# Fitting a helical minibinder to the sulfur carrier subunit of molybdopterin synthase

A surface that sets oily side chains beside carboxylates makes conflicting demands on a partner. The nonpolar groups favor being covered, while the acids give up their water only at a cost, unless another polar group replaces it. The site considered here, on a eukaryotic molybdopterin synthase sulfur carrier subunit, presents this mixture mostly on loops. All structures and outcomes below come from a structural model, and remain plausible predictions without experimental confirmation.

Target sequence: MGDAADSGAAAGGGPARGGKRTVTVKVLYFARSREVSGRALETWRLEEGATTKDLEEKLVHKYEGLKELTGVCAWAVNEEYVDDSQVLADGDEVAIIPPISGG

Starting binder sequence: PSSDEEAEEMVREYLRELYGNGYDPAVTERILRELRERAEEYGIPEAYVYRLYAREVLRALRQ

Predicted structure:
């Protein structure tokens, strides 16, 4: 069971493309986001061209408690801060980072 | 030569470059301590926090 979405996830960068392309990203959960999701990391499959905003919507849909965090935390992709319009690439590591420098 | 030590060295190196002749090791030690405190508070690996900070310093240096 685990997750019903893996029917197409196994071949993110695979040979076949049925007219749409996907990218696979790894979401790292820290602090409150780890408490809300109950896990340290999770693989997400997104349509090519998806942004951090698109990912945020999916994350909040699955984990409603994350909605409170996205307004106060920053996004990081591959350990670099980004805004909500960053286009995600296959293999990206994404995290929601609480304020680190005191505010 | 842990990833924490490598990332910490990035912070030190970039801060030395940022401050130049105004570099003060005491300021760097304070910054590193604050980063470690935040990493522990949030359960984030120190190396991750150090690299995030170092890349922000590098971004400032590139401007």
């Amino acid at each position: 069971m685990g997750d019903a979405a893996d029917s197409g996830a196994a071949a993110g960068g695979g040979p076949a493309r049925g007219g749409k392309r996907t990218v696979t990203v790894k979401v790292l959960y820290f602090a409150r986001s780890r408490e809300v999701s109950g896990r340290a990391l999770e693989t997400w499959r997104l349509e090519e061209g998806a942004t951090t905003k698109d990912l945020e919507e999916k994350l909040v849909h699955k984990y409603e408690g994350l909605k409170e965090l996205t307004g106060v935390c920053a996004w990081a992709v591959n350990e670099e801060y980004v805004d909500d319009s960053q286009v995600l690439a296959d293999g990206d590591e994404v995290a929601i980072i609480p304020p680190i420098s005191g505010g | 030569p842990s990833s924490d030590e490598e990332a910490e060295e990035m912070v030190r190196e970039y801060l030395r470059e940022l401050y130049g002749n105004g570099y003060d090791p005491a300021v760097t030690e304070r910054i590193l301590r604050e980063l470690r405190e935040r990493a522990e508070e949030y359960g984030i690996p120190e190396a991750y926090v150090y690299r995030l900070y170092a890349r922000e310093v590098l971004r400032a240096l590139r401007q």

The 63-residue binder meets the target with its second and third helices and the loop between them. The second helix and loop face the target's Phe30, Ala31 and the stretch from Pro98 to Ile100, while the third helix lies against Glu79, Glu80, Tyr81 and Ile97. Each variant is built on, and compared with, the best design so far, called the working design.

## N21G

The binder's Asn21 sits in a loop and has no lasting contact with the target. Replacing it with glycine is expected to enhance affinity, and the change is kept.

Gly21 makes no steady contact either, but the pose shifts. The binder's Ser3 gains a hydrogen bond to the target's Glu79, Ile44 reaches Pro98, and Tyr48 trades Phe30 for Ala76. The binder's Arg51 loses its salt bridge to Glu79, and Leu52 leaves that residue too. Glycine may ease the turn of the loop, though the contacts do not establish why the binder moves.

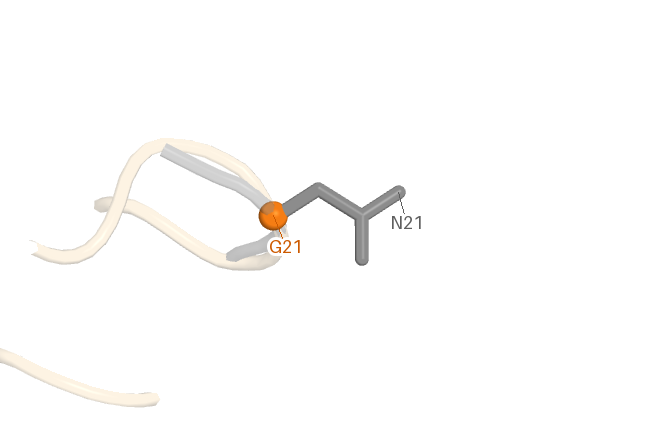
N21G, with the old binder laid onto the new pose and no target residue near enough to draw; in the close-ups, old side chains are gray, new ones orange and target residues blue. Here and below, any dashes link polar atoms that lie close in one sampled model; the text goes by what most predictions agree on, which may be fewer bonds.

## Y42L/L52Y/R55W

On the binder's second helix, Tyr42 rests against the target's Ala31 and Pro98. On the third, Leu52 touches Ala74, Tyr81 and Ile100, while Arg55 lies on Tyr81 and forms a salt bridge with Asp83. Together, the three changes are expected to reduce affinity sharply.

The model finds no reliable placement for this variant. Two larger rings on one helical face might crowd the target's Tyr81, but no single change can be blamed from this result.

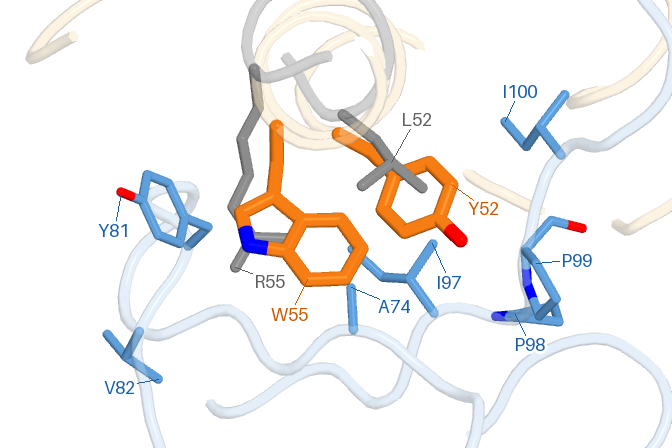
L52Y and R55W, shown with the target's Ala74, Tyr81, Val82, Ile97 and Ile100.

## Y42E/P45K/R55E

This variant places charges at the binder's Tyr42, which covers the target's Ala31 and Pro98, and at loop residue Pro45, which touches Phe30. It also reverses the charge of Arg55, the partner of the target's Asp83. A large reduction in affinity is expected.

The binding mode becomes uncertain. Charged groups probably suit the nonpolar contacts poorly, and the binder's Glu55 could repel Asp83.

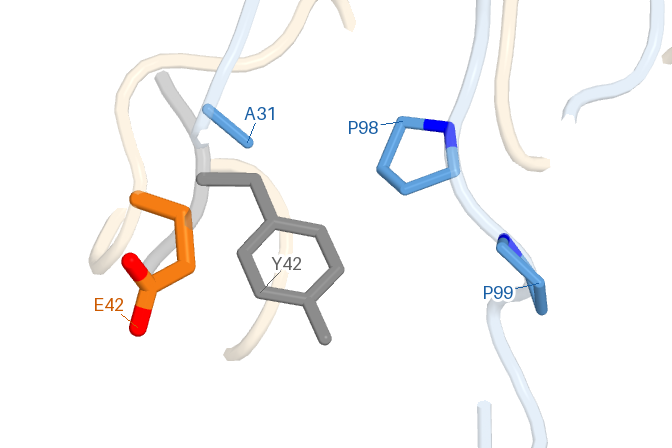
Y42E laid onto the earlier pose, beside the target's Ala31, Pro98 and Pro99.

## I44L

Ile44, in the binder's connecting loop, nestles among the target's Phe30, Ile97 and Pro98. Its isomer leucine is expected to reduce affinity greatly.

No dependable pose emerges. The two residues have similar size and hydrophobicity, so shape is the likely issue: isoleucine branches next to the backbone, whereas leucine branches one carbon farther out.

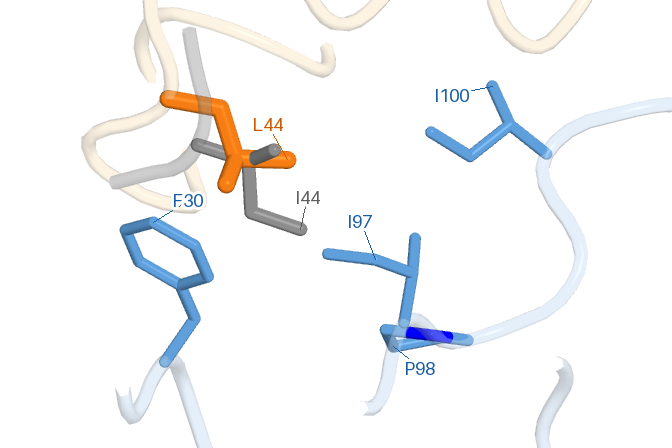
I44L among the target's Phe30, Ile97, Pro98 and Ile100.

## Y48L

Tyr48, on the binder's third helix, spreads across the target's Leu28, Ala76, Glu79, Ala95 and Ile97. It hydrogen-bonds to Glu93 and, through its backbone, to Tyr81. With leucine here, affinity is expected to fall steeply.

The complex is no longer modelled with confidence. Leucine lacks the ring's reach and its hydroxyl, and this working design may depend on both.

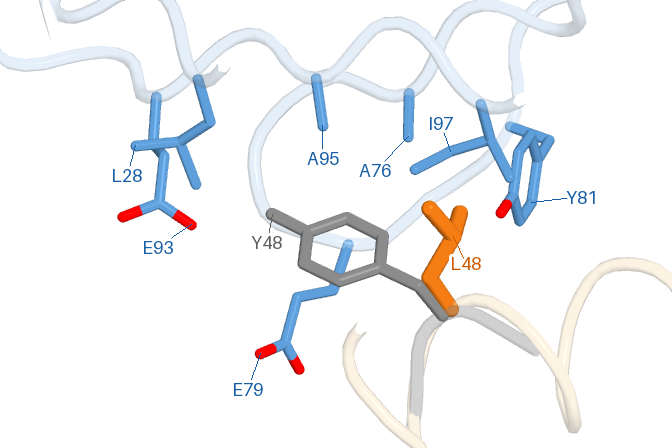
Y48L laid onto the earlier pose, with the target's Leu28, Ala76, Glu79, Tyr81, Glu93, Ala95 and Ile97.

## L35M/Y48H/R55Y

The binder's Leu35, on the second helix, only grazes the target's Ile100. It changes along with Tyr48, which covers the patch around Ala76 and Ile97, and Arg55, which pairs with Asp83. The combination is expected to reduce affinity markedly.

Its position on the target is unresolved. Histidine brings a more polar ring to a largely nonpolar patch and tyrosine cannot form the salt bridge, but their effects are not separable.

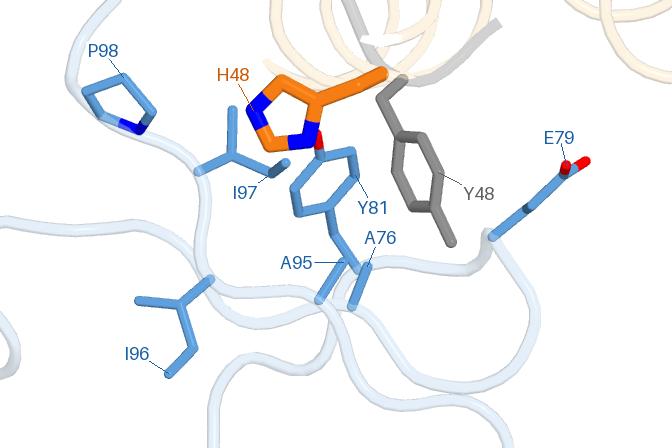
Y48H laid onto the earlier pose, near the target's Ala76, Glu79, Tyr81, Ala95 and Ile97.

## Y42L/A47R/R55W

Here the binder loses Tyr42, which contacts the target's Ala31 and Pro98, and Arg55, which contacts Tyr81 and Asp83. Ala47, on the third helix, just brushes Glu79. These changes are expected to enhance affinity, and all three enter the working design.

The binder's Leu42 retains Pro98, Arg47 lies along Glu79 and forms a salt bridge with it, and Trp55 covers Tyr81, Val82 and Asp83. The binder's Tyr48 regains Phe30 and Leu52 regains Ile97, while hydrogen bonds from Ser3, Arg38 and Tyr48 to the target's Glu79, Ile100 and Glu93, respectively, disappear. The new charge pair and broad indole surface plausibly outweigh these losses, though credit belongs to the set.

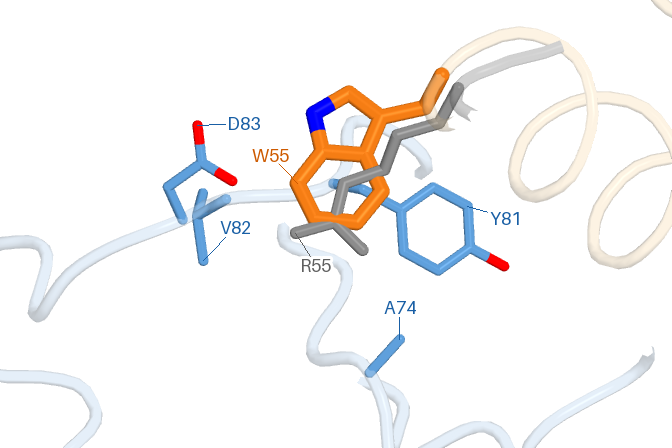
R55W beside the target's Ala74, Tyr81, Val82 and Asp83.

## L52Y

The binder's Leu52 now sits among the target's Ala74, Tyr81, Ile97 and Ile100. Tyrosine in its place is expected to reduce affinity substantially.

Tyr52 keeps the other contacts but loses Ile97. A flat, hydroxyl-tipped ring seems to fit this recess less well than a compact branched chain. That may also account for the earlier Y42L/L52Y/R55W result, since its other two changes are now in the working design.

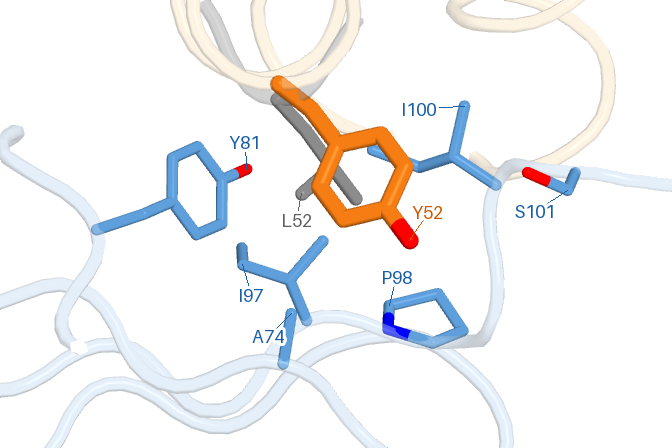
L52Y with the target's Ala74, Tyr81, Ile97, Pro98 and Ile100.

## L42M/Y48D/L52S

The binder's Leu42 touches the target's Pro98, Tyr48 spans the surface from Phe30 to Ala95, and Leu52 occupies the recess by Tyr81 and Ile97. The expected effect of replacing all three is a severe reduction in affinity.

The model cannot settle on a pose. Aspartate and serine probably leave nonpolar surface uncovered, and the binder's Asp48 would bring an acid near the target's Glu79.

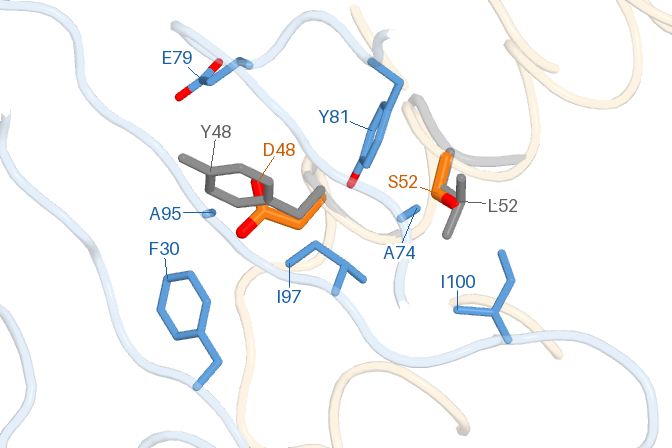
Y48D and L52S laid onto the earlier pose, with the target's Phe30, Ala74, Glu79, Tyr81, Ile97 and Ile100.

## P1H/L35N/V49L

The binder's terminal Pro1 has no steady partner. Leu35 skims the target's Ile100, and Val49 presses against it from the third helix. This variant is expected to reduce affinity by a wide margin.

No trustworthy complex results. Asparagine could destabilize the second helix, or leucine could crowd Ile100; the evidence does not distinguish them.

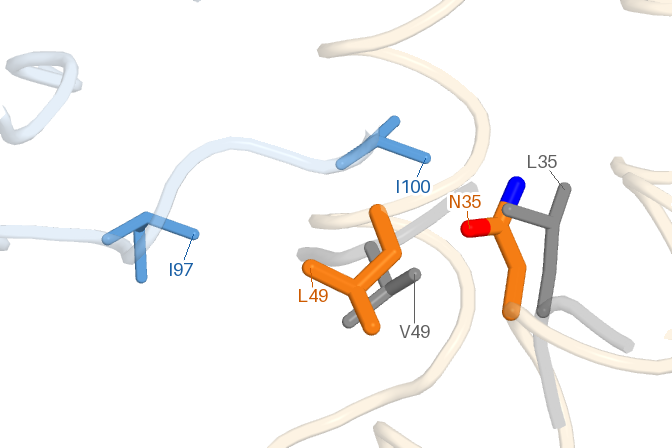
V49L and L35N near the target's Ile97 and Ile100.

## Y48L/R51N/Y53N

All three positions lie on the binder's third helix. Tyr48 covers the patch around the target's Phe30 and Ile97, Arg51 rests on Glu79 and Tyr81 while hydrogen-bonding to the Glu79 backbone, and Tyr53 lightly touches Ile100. Affinity is expected to drop considerably.

The arrangement of the two proteins is left in doubt. Asparagine is short and a poor helix former, so it may both miss Glu79 and loosen the helix.

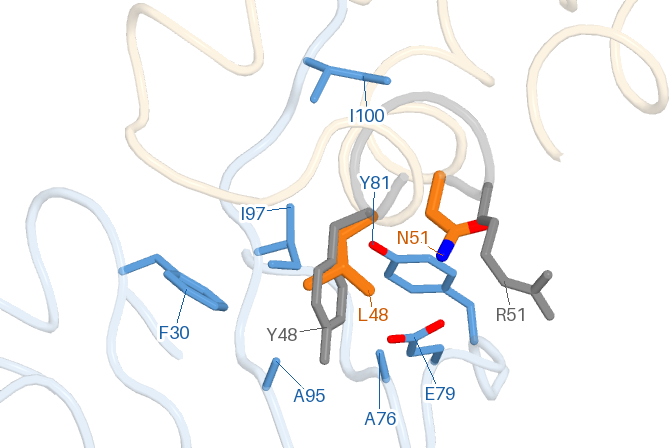
Y48L and R51N laid onto the earlier pose, near the target's Phe30, Glu79, Tyr81 and Ile97.

## R47L

The binder's Arg47 offers the target's Glu79 both side-chain packing and a salt bridge. Leucine is expected to reduce affinity.

Leu47 preserves the packing without the charge pair, and the binder's Ile44 loses touch with the target's Phe30. The positive charge therefore appears to contribute.

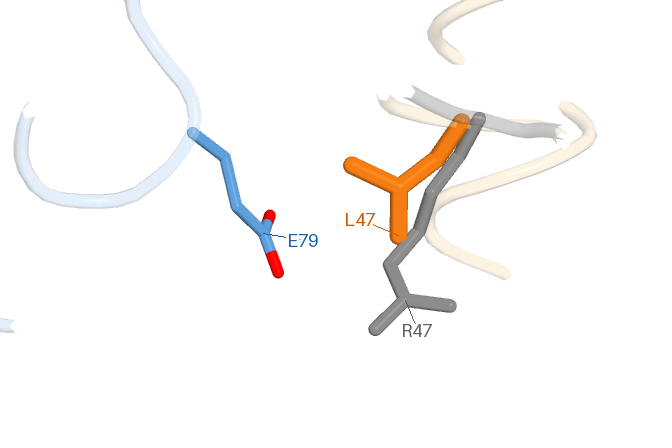
R47L next to the target's Glu79.

## R38K

Arg38, on the binder's second helix, leans on the target's Ile100. Exchanging it for lysine is expected to cause a major reduction in affinity.

Although the charge is conserved, the pose becomes unreliable. The guanidinium group may help organize the binder, but the contact with Ile100 hardly explains so large an effect.

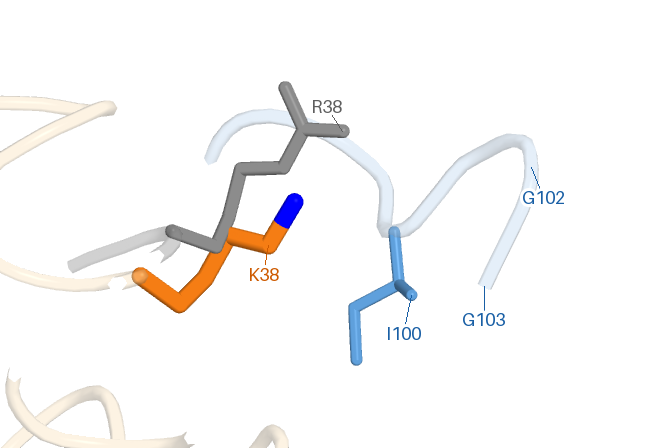
R38K near the target's Ile100, Gly102 and Gly103.

## S2N/I44W/R51N

Near the binder's amino terminus, Ser2 hydrogen-bonds to the target's Glu79. Ile44 fits among Phe30, Ile97 and Pro98, and Arg51 engages Glu79 and Tyr81. Changing them together is expected to reduce affinity strongly.

The model yields no convincing placement. Tryptophan may be too bulky where even leucine is disfavored, and the asparagines could disturb the bonds to Glu79.

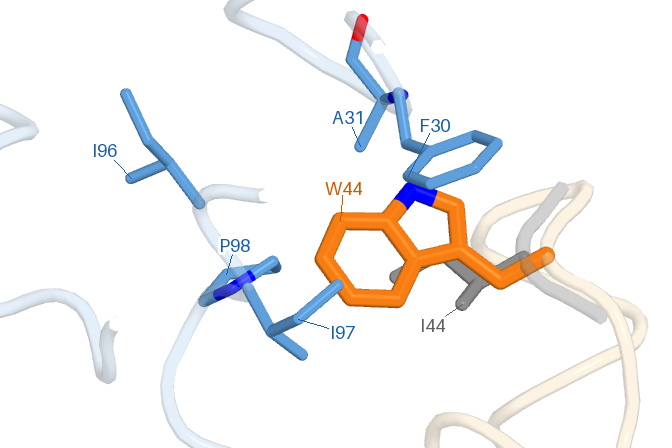
I44W laid onto the earlier pose, with the target's Phe30, Ala31, Ile97 and Pro98.

## Y14A/Y48L/R59K

Tyr14, on the binder's first helix, has no persistent target contact. Tyr48 touches the target's Phe30, Ala76, Glu79, Ala95 and Ile97, and Arg59, late in the third helix, forms a salt bridge with Asp83. An enhancement of affinity is expected, and this variant becomes the working design.

Ala14 remains outside the interface. The binder's Leu48 keeps Phe30, Glu79 and the backbone hydrogen bond to Tyr81, while Lys59 preserves the salt bridge and also packs against Asp83. Y48L was unfavorable in two earlier variants, so its effect apparently depends on context. The tyrosine's bond to the target's Glu93 is already gone, and Ala14 or Lys59 may compensate for the smaller side chain, but none of these changes is isolated here.

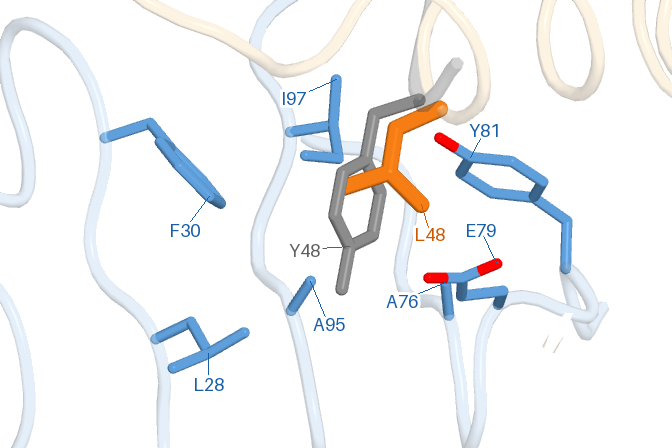
Y48L with the target's Leu28, Phe30, Ala76, Glu79, Tyr81, Ala95 and Ile97.

## R47S

The binder's Arg47 still lies along the target's Glu79 and pairs with its charge. Shortening it to serine is expected to reduce affinity greatly.

Ser47 scarcely reaches Glu79, and the binder's Lys59 stops packing against the target's Asp83. Leucine, which kept the packing, cost less in the preceding working design, suggesting that both length and charge matter.

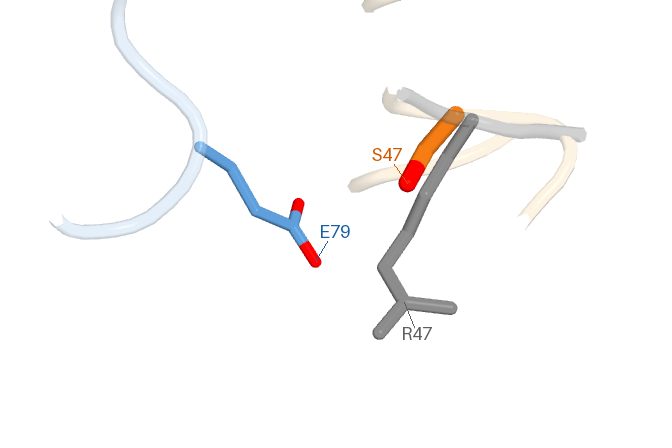
R47S beside the target's Glu79.

## R51K/L52M/K59L

On the binder's third helix, Arg51 contacts the target's Glu79 and Tyr81, Leu52 fills the recess bounded by Ala74, Tyr81, Ile97 and Ile100, and Lys59 pairs with Asp83. For this set, a large reduction in affinity is expected.

The binder's Lys51 keeps the hydrogen bond to the Glu79 backbone and adds a salt bridge, and Glu56 gains a hydrogen bond to the target's Ser101. However, Met52 loses Ala74 and Leu59 has no steady partner. The binder's Trp55 also leaves Val82 and Asp83, and Leu42 leaves Pro98. The added polar bonds apparently cannot repay the lost packing and the lost charge pair at Asp83.

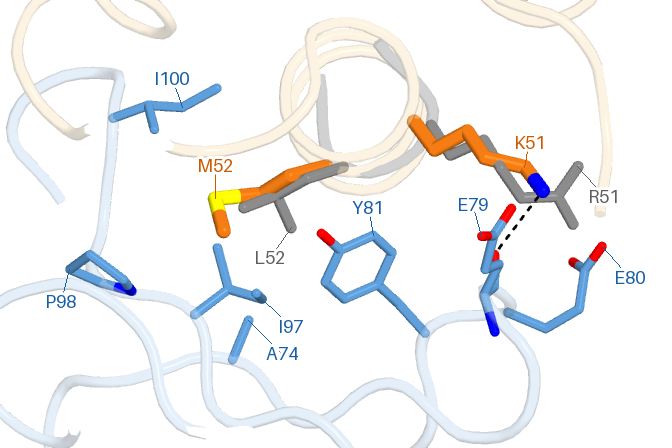
L52M and R51K with the target's Ala74, Glu79, Tyr81, Ile97 and Ile100.

## The resulting design

The best design overall carries Y14A/N21G/Y42L/A47R/Y48L/R55W/R59K. Its interface is modelled with confidence, and together these changes are expected to enhance affinity greatly over the starting binder.

Final binder sequence: PSSDEEAEEMVREALRELYGGGYDPAVTERILRELRERAEELGIPERLVYRLYAWEVLKALRQ

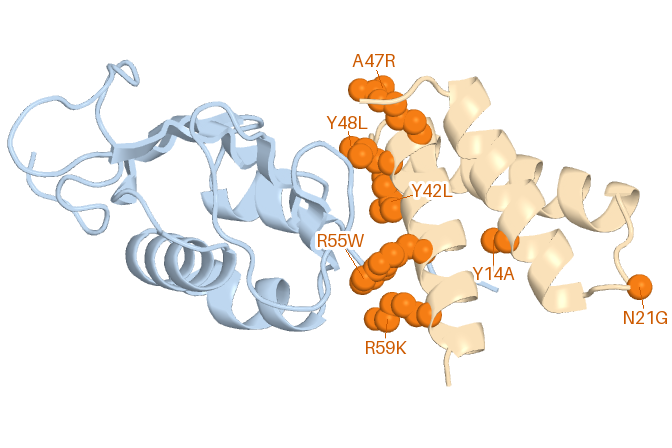
The final complex, with the target in pale blue, the binder in pale orange and side chains that differ from the start as orange spheres.

## What the target asks of a binder

The predictions favor closely fitted nonpolar side chains over the target's Phe30, Ala74, Tyr81, Ile97, Pro98 and Ile100. The binder's Ile44 and Leu52 have the clearest support, since I44L and L52Y each carry a large predicted penalty alone. Leu42, Pro45 and Val49 complete this surface. Position 48 takes tyrosine or leucine depending on context, and Trp55 covers the target from Tyr81 to Asp83.

At the acidic edge, the predictions favor long, positively charged side chains: the binder's Arg47 and Arg51 at the target's Glu79, and lysine or arginine at position 59 facing Asp83. They also favor keeping the binder's Arg38 and Gly21, for reasons the contacts leave open.

They disfavor shortening or neutralizing position 47 and enlarging Leu52 to tyrosine. Less certainly, because such changes come only in combinations, they disfavor charged or small polar groups on the nonpolar face. Even a conservative exchange can be costly here, so shape deserves as much attention as chemical class.